# Side-chain swaps in a nanobody against YbeY

The target was endoribonuclease YbeY from Cyanophyceae.

Target sequence: MALLDLTVQMACSDRLPDLPWQDWLDRWLTDIQPQLPEDWQAPTYEACLRFVDDAEIQQLNRDYRQLDKPTDVLAFAALEDELALGFDPEEPLYLGDVIISVPTAQRQAQGHALETELVWLSAHGLLHLLGWDHPNEEQLAAMLTQQERWLQLVAVPVPPRWLDEVSQPPSSEP

Starting nanobody, numbered sequentially along the chain: QVQLVESGGGLVQAGGSLRLSCAASGSTSRIFSMGWYRQAPGKQRELVAAIYGKGPKIYADSVKGRFTLSRDNAKNTVYLQMNSLKPEDTAVYYCNVKLRRQYWGQGTQVTVSS

Modelled complex:
């Protein structure tokens, strides 16, 4: 019996390979569940992974974050919102929705397969649904490290190129 | 502890209109999302339209421009206005409400005759 019941929605123009999203996100959730707060423990979880074109994610980004431009991933977390107060510990928990732009992911996949980028973004989105955030460099590094671990868990290599392209700290710190 | 009351389904000729309504009651603090899914015989349940509590709406490609989702926040009610109905819109339509968990209505049949 899977821990995560994932709904995968294909709402993009490009045809994507049939990847095992349900299995992969279930394995990631199983891996991290012992670390979740007691309030977030449940016998099963539910989430949605939605693949879209730039137009839809731009509209969502505008309406949700007030940024009228495409983005690679949006995470609508149900557990972090005050809307998620109150629960029955014996019932499934809804984690939220991860929305990924396929065209943006394609543009970002420089030197690796589109599929690898989509897996990377899916891992990023799931961590956001689970309350992870990156307001500073330390938390960003922790989040990226967890994403690398999760990709390795499902035998998807993390491309070295994107790690090499991260801006270095200023060489002369004032 | 959330109860959903659906209404508005039925039989309509192609090109016609219907309006579905779903009211959420009970322990309804702040709702994460409300919307509609549909399931035709032999097919998987699919998203039709949803509105997040923070305002954004999403629609299935097959209904964009024909269906309009709206929400009355005071009544925790979502409405689906379905215009220019086609036979392929024939399905059972399920209200879906998500808080910390999700709730489903009992379903309402929409039948579009040619």
């Amino acid at each position: 019996m899977a821990l995560l019941d994932l709904t995968v929605q294909m709402a993009c123009s490009d045809r994507l390979p049939d990847l095992p999203w349900q299995d992969w996100l279930d394995r990631w959730l199983t891996d991290i569940q012992p670390q979740l707060p007691e309030d977030w423990q449940a016998p099963t979880y539910e989430a949605c992974l939605r693949f879209v074109d730039d137009a839809e994610i731009q509209q969502l980004n505008r309406d949700y974050r007030q940024l009228d431009k495409p983005t690679d991933v949006l995470a609508f977390a149900a557990l972090e919102d005050e809307l998620a107060l109150g629960f029955d510990p014996e019932e499934p928990l809804y984690l939220g929705d991860v929305i990924i732009s396929v065209p943006t992911a394609q543009r970002q996949a420089q030197g690796h397969a589109l599929e690898t980028e989509l897996v990377w973004l899916s891992a990023h989105g799931l961590l956001h649904l689970l309350g992870w955030d990156h307001p500073n460099e330390e938390q960003l590094a922790a989040m990226l490290t967890q994403q690398e671990r999760w990709l390795q868990l499902v035998a998807v290599p993390v491309p070295p190129r994107w790690l090499d392209e991260v801006s270095q700290p200023p060489s002369s710190e004032p | 502890q959330v109860q959903l009351v659906e209404s508005g389904g039925g039989l309509v000729q192609a090109g016609g209109s219907l309006r579905l309504s779903c009211a959420a009651s009970g322990s309804t603090s702040r709702i994460f999302s409300m919307g509609w899914y549909r399931q035709a015989p032999g097919k998987q349940r699919e998203l039709v339209a949803a509105i997040y509590g923070k305002g954004p709406k999403i629609y299935a490609d097959s209904v964009k421009g024909r269906f309009t989702l709206s929400r009355d926040n005071a009544k925790n009610t979502v409405y689906l206005q379905m215009n220019s109905l086609k036979p392929e819109d024939t399905a059972v339509y399920y209200c879906n409400v998500k808080l910390r968990r999700q709730y489903w209505g009992q379903g309402t049949q929409v039948t579009v005759s040619s």

All structures and effects described here came from computation, and none was measured in an experiment.

## The arginines of CDR3 and CDR1, and the CDR2 proline

Round 1 set Arg100→Ser in CDR3 against the template, the best design so far, and the predicted advantage went to the template by a wide margin. The binder's Arg100 had lain against the target's loop residues Ala84, Phe87 and Leu93 and hydrogen-bonded to the backbone of Asp39, while its own backbone paired with that of Tyr94. With serine, no reliable binding arrangement emerged. Arginine has a long hydrocarbon stem beneath its charged tip, and serine was probably too short to replace that stem against a greasy surface.

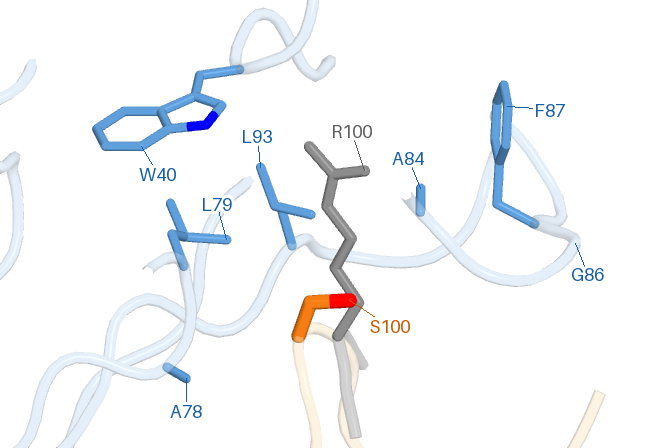
Arg100→Ser near the target's Ala84, Phe87 and Leu93, with the old side chain in gray, the new one in orange and target residues in blue. The close-ups each come from a single predicted structure, whose polar contacts are dashed; the text counts only contacts that most of the models share.

Round 2 tested Arg30→Leu in CDR1, and the computed verdict was strongly detrimental. Arg30 had formed a salt bridge with the target's Glu82 and rested against Leu83. The leucine variant could not be placed on the target with confidence. Leucine offers neither charge nor side-chain hydrogen bonds, which may have made it a poor match for this largely acidic stretch.

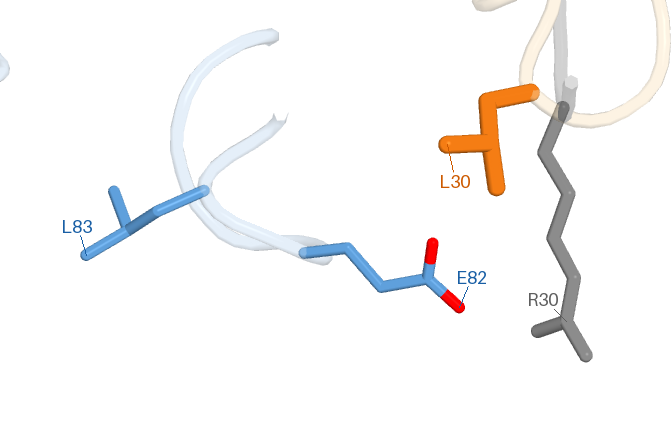
Arg30→Leu beside the target's Glu82 and Leu83.

In round 3, predicted binding under Pro56→Met in CDR2 was severely impaired. The proline had nestled against the target's helical Asp63 and Tyr64 and against Phe76 on a strand. Methionine left the complex without a well-defined structure. It is also nonpolar, but much longer, so a plausible reading is that the niche suited only a compact side chain.

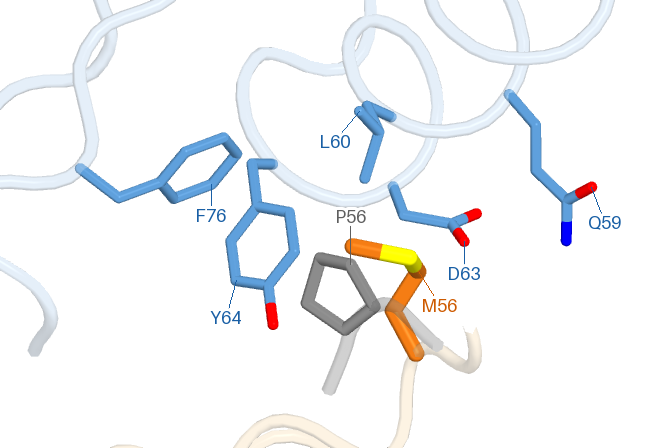
Pro56→Met among the target's Asp63, Tyr64 and Phe76.

Round 4 produced the mutant Arg100→Pro, whose modelled binding was greatly diminished. No dependable pose replaced the arginine's contacts with the target's Asp39, Ala84, Phe87, Leu93 and Tyr94. Like serine, proline lacks reach, which was the likely shared problem. It also restricts the backbone and has no amide hydrogen, a possible extra cost where the two main chains paired.

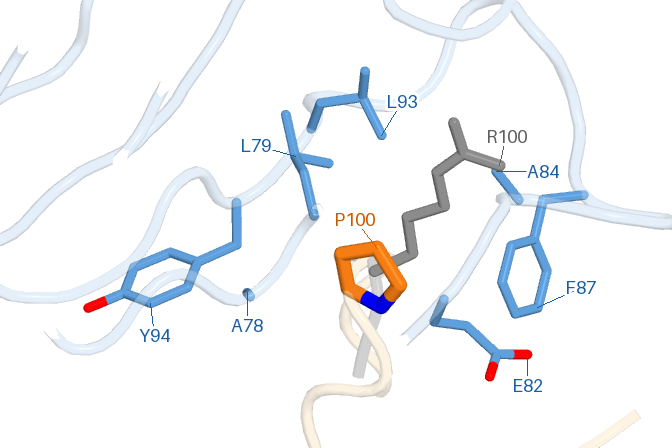
Arg100→Pro near the target's Ala84, Phe87, Leu93 and Tyr94.

## The strand surface around Phe76 and Asp97

In round 5, Tyr52→Trp in CDR2 was predicted to reduce affinity compared with the template. The binder's Tyr52 had packed against the target's Phe76 and Asp97 and also hydrogen-bonded to Asp97. The tryptophan variant's position on the target was uncertain. Tryptophan is aromatic and can donate a hydrogen bond, but its ring is bulkier and its donor sits elsewhere, so it may have reproduced the tyrosine's geometry poorly.

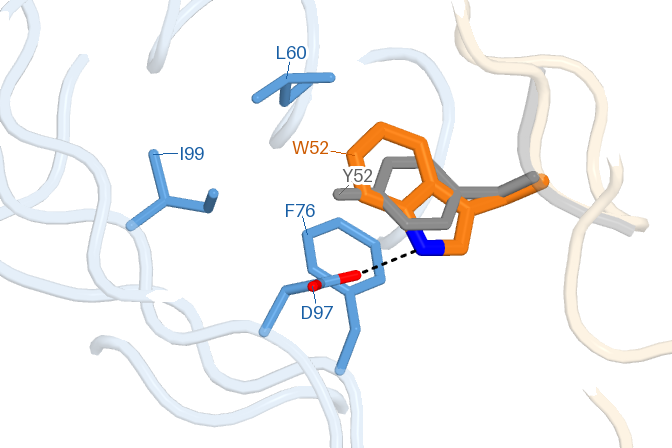
Tyr52→Trp beside the target's Phe76, Asp97 and Ile99.

Round 6 matched Tyr52→Lys against the template, which held a large predicted advantage. A positive charge could in principle pair with the target's Asp97, yet no convincing complex formed. A flexible lysine apparently could not stand in for a rigid ring that both covered Phe76 and held a hydroxyl near the aspartate.

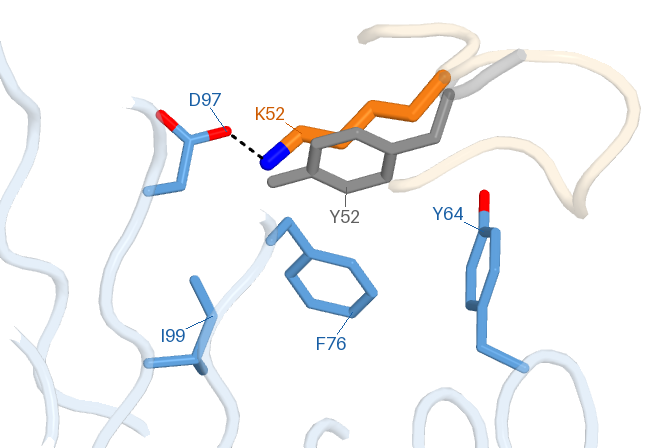
Tyr52→Lys near the target's Tyr64, Phe76 and Asp97.

Round 7 examined Phe32→Leu in CDR1, and the computed verdict was inconsequential. Phenylalanine had touched the target's Phe76, Ala78, Tyr94, Gly96 and Asp97. Leucine kept Phe76, Ala78 and Tyr94 but no longer reached the others.

Elsewhere, the binder's Lys98 gained a hydrogen bond to Tyr94 and a salt bridge with Asp97, and its Ile58 met Glu56. Its Arg100 slipped off Phe87 and Leu93, and its Gln102 stopped packing against Glu46. These gains and losses may have cancelled, with a smaller hydrophobic residue sufficing at position 32. The template kept phenylalanine.

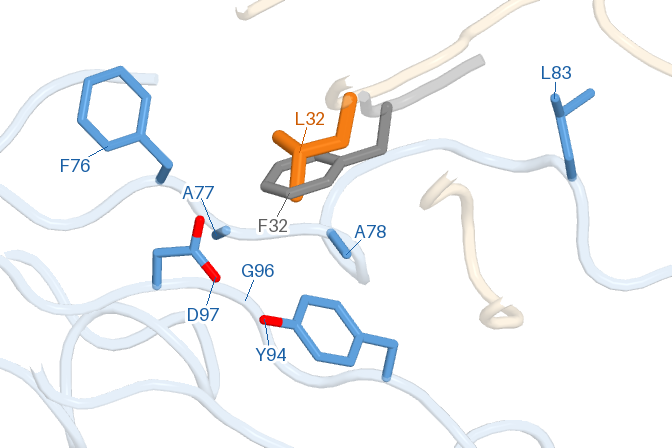
Phe32→Leu over the target's Phe76, Ala78, Tyr94, Gly96 and Asp97.

## Along CDR2 and across to CDR3

In round 8, predicted binding under Tyr59→Ile in CDR2 was improved, and this variant became the template. The backbone of the binder's Tyr59 had hydrogen-bonded to the target's Arg50, whereas isoleucine made no lasting contact with the target. The binder's Arg100 also lost its packing against Ala84. The contacts did not explain the gain, although a branched residue might have altered how CDR2 sat.

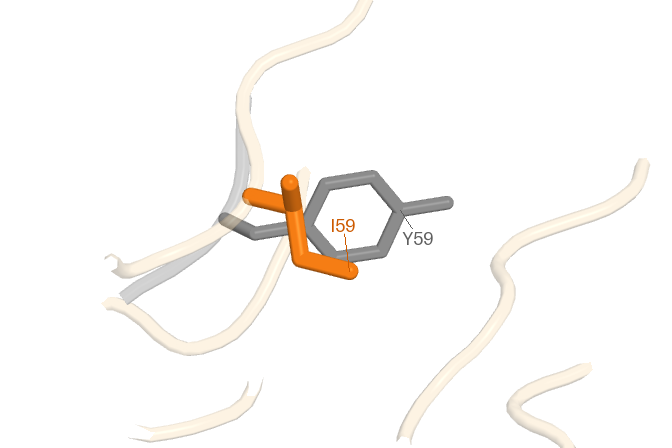
Tyr59→Ile, with no target residue close enough to be drawn.

Round 9 made the mutant Tyr52→Val on the new template, and its modelled binding was sharply diminished. The tyrosine had still been packing against the target's Phe76 and bonding to Asp97, while valine yielded no trustworthy arrangement. Short and without a polar group, valine was probably unable to do either job.

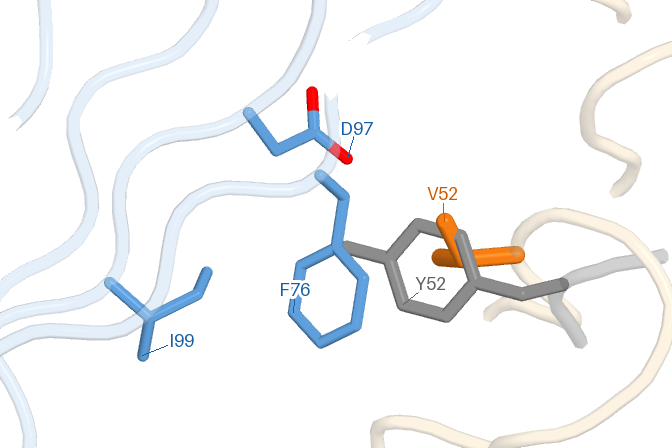
Tyr52→Val facing the target's Phe76, Asp97 and Ile99.

In round 10, Arg100→Gly was predicted to reduce affinity greatly relative to the template. Here the arginine had lain along the target's Leu83, Phe87 and Leu93 and retained its backbone bond with Tyr94. The glycine variant found no settled position. Glycine can still make backbone hydrogen bonds, so this result, together with those for serine and proline, suggested that the long side chain itself mattered.

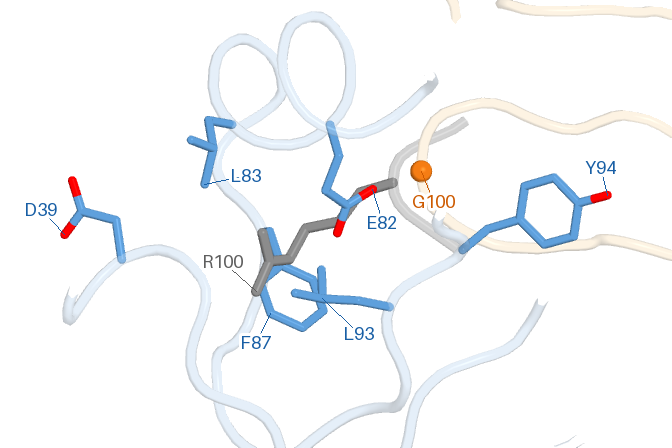
Arg100→Gly near the target's Leu83, Phe87, Leu93 and Tyr94.

Round 11 compared Tyr52→Phe with the template, and the predicted advantage lay heavily with the template. Phenylalanine still packed against the target's Phe76 and Asp97, but the hydrogen bond to Asp97 was gone. Nearby, the binder's Phe32 lost touch with Asp97, and its Arg30 traded packing against Glu82 for packing against Leu83.

Because this swap removed only a hydroxyl, it was the clearest sign that the bond to Asp97 mattered. Covering a carboxylate without giving it a partner is generally costly. Taken together, the swaps at position 52 pointed to a need for both the ring and a well-placed donor.

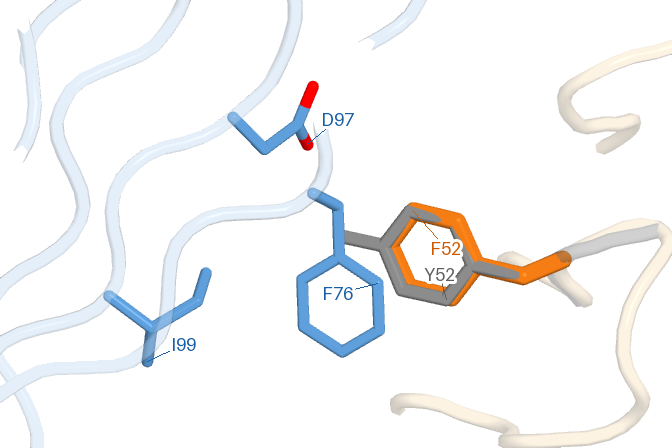
Tyr52→Phe against the target's Phe76 and Asp97.

## CDR1 and the turn of CDR2

Round 12 tested Ser33→Gln in CDR1, and the computed verdict was beneficial. Serine had made no persistent contact, whereas the longer glutamine hydrogen-bonded to the target's Asp97. Its amide probably helped by giving the aspartate another partner alongside the binder's Tyr52.

The gain came even though the binder's Phe32 lost contact with Asp97 and its Arg30 lost both packing and salt bridge with Glu82. That particular salt bridge therefore seemed dispensable. Gln33 joined Ile59 in the template.

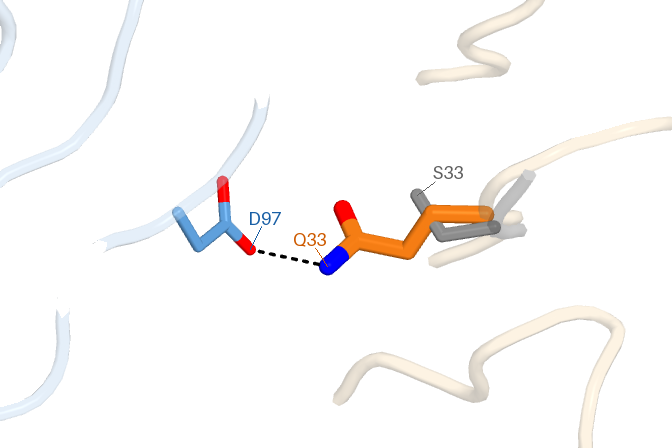
Ser33→Gln beside the target's Asp97.

In round 13, predicted binding under Arg30→Gly was impaired. The template's arginine now rested against the target's Asp81, while glycine only grazed Leu83. The binder's Phe32 picked up Ala77 and Asp97, and its Arg100 bonded to the backbone of Asp39, but its Arg101 lost Pro92. With leucine also disfavored at position 30, a long, positive side chain appeared to suit this acidic region even without a fixed salt bridge.

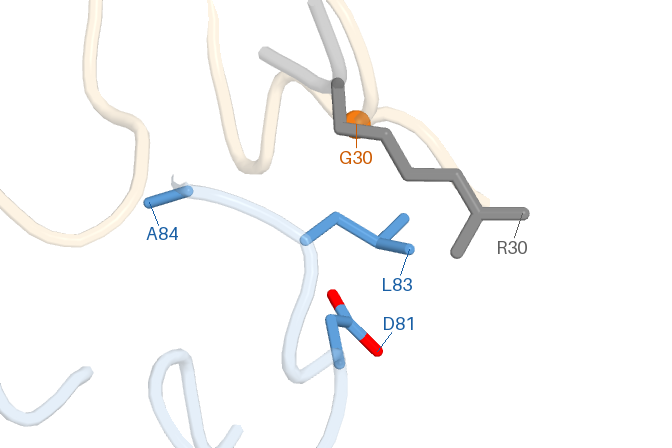
Arg30→Gly near the target's Asp81, Leu83 and Ala84.

Round 14 gave the mutant Gly53→Ser in CDR2, whose modelled binding was enhanced, and Ser53 was carried into the template. Neither glycine nor serine held a steady contact with the target, so the contacts left the improvement unexplained. Serine allows fewer backbone conformations and may have steadied the loop next to the binder's Tyr52.

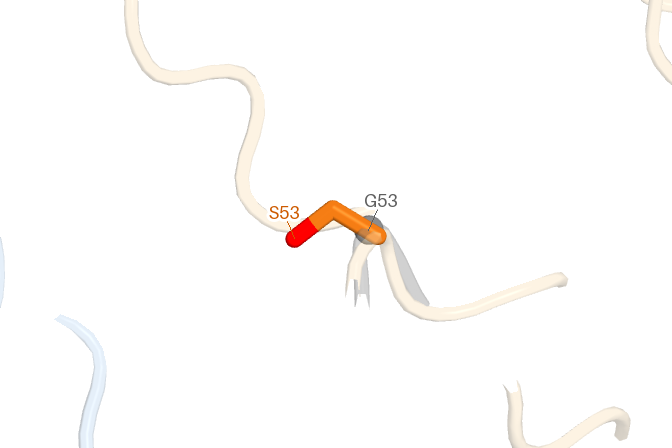
Gly53→Ser, with no target residue near enough to be shown.

In round 15, Pro56→Val was predicted to preserve affinity compared with the template, which kept its proline. Valine touched the same target residues, Asp63, Tyr64 and Phe76. Set beside the methionine result, this suggested that compact, nonpolar bulk mattered more than the proline ring itself.

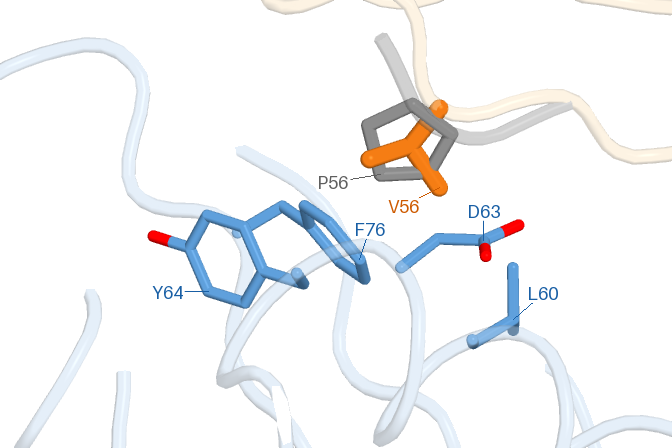
Pro56→Val among the target's Asp63, Tyr64 and Phe76.

## The assembled interface

The best design combined Ser33→Gln, Gly53→Ser and Tyr59→Ile. It was predicted to bind far better than the starting nanobody, and its interface was modelled with confidence.

Final sequence: QVQLVESGGGLVQAGGSLRLSCAASGSTSRIFQMGWYRQAPGKQRELVAAIYSKGPKIIADSVKGRFTLSRDNAKNTVYLQMNSLKPEDTAVYYCNVKLRRQYWGQGTQVTVSS

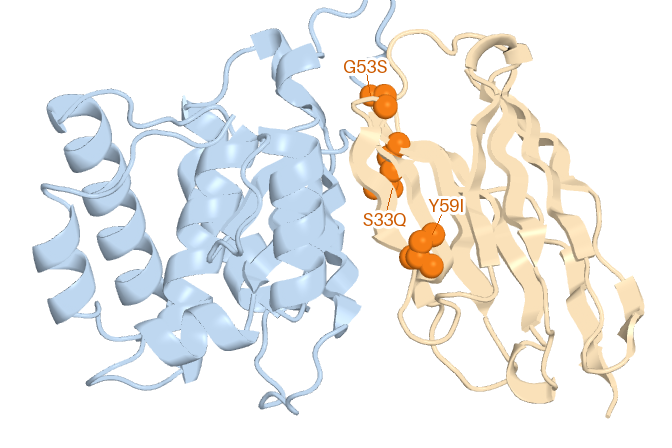
The whole final complex, with the target in pale blue, the binder in pale orange and the side chains that differ from the start as orange spheres.

## What YbeY wants from a binder

The predictions favored a binder that covered the target's Phe76 and supplied hydrogen bonds to Asp97. The binder's Tyr52 did both, and Gln33 added a further bond to the aspartate. Position 32 accepted either phenylalanine or leucine against the target's Phe76, Ala78 and Tyr94. Position 56 suited a compact proline or valine beside Asp63 and Tyr64.

Arginine was favored at the binder's positions 100 and 30. In the best design, Arg100 lay against the target's Phe87 and Leu93 and paired backbones with Tyr94, while Arg30 bonded to the backbone of Asp81 and packed against Asp81, Leu83 and Ala84. Ser53 and Ile59 were also preferred, although neither made steady contact with the target.

The predictions argued against shortening either arginine, putting a long methionine at position 56, or replacing Tyr52, even with a residue as similar as phenylalanine.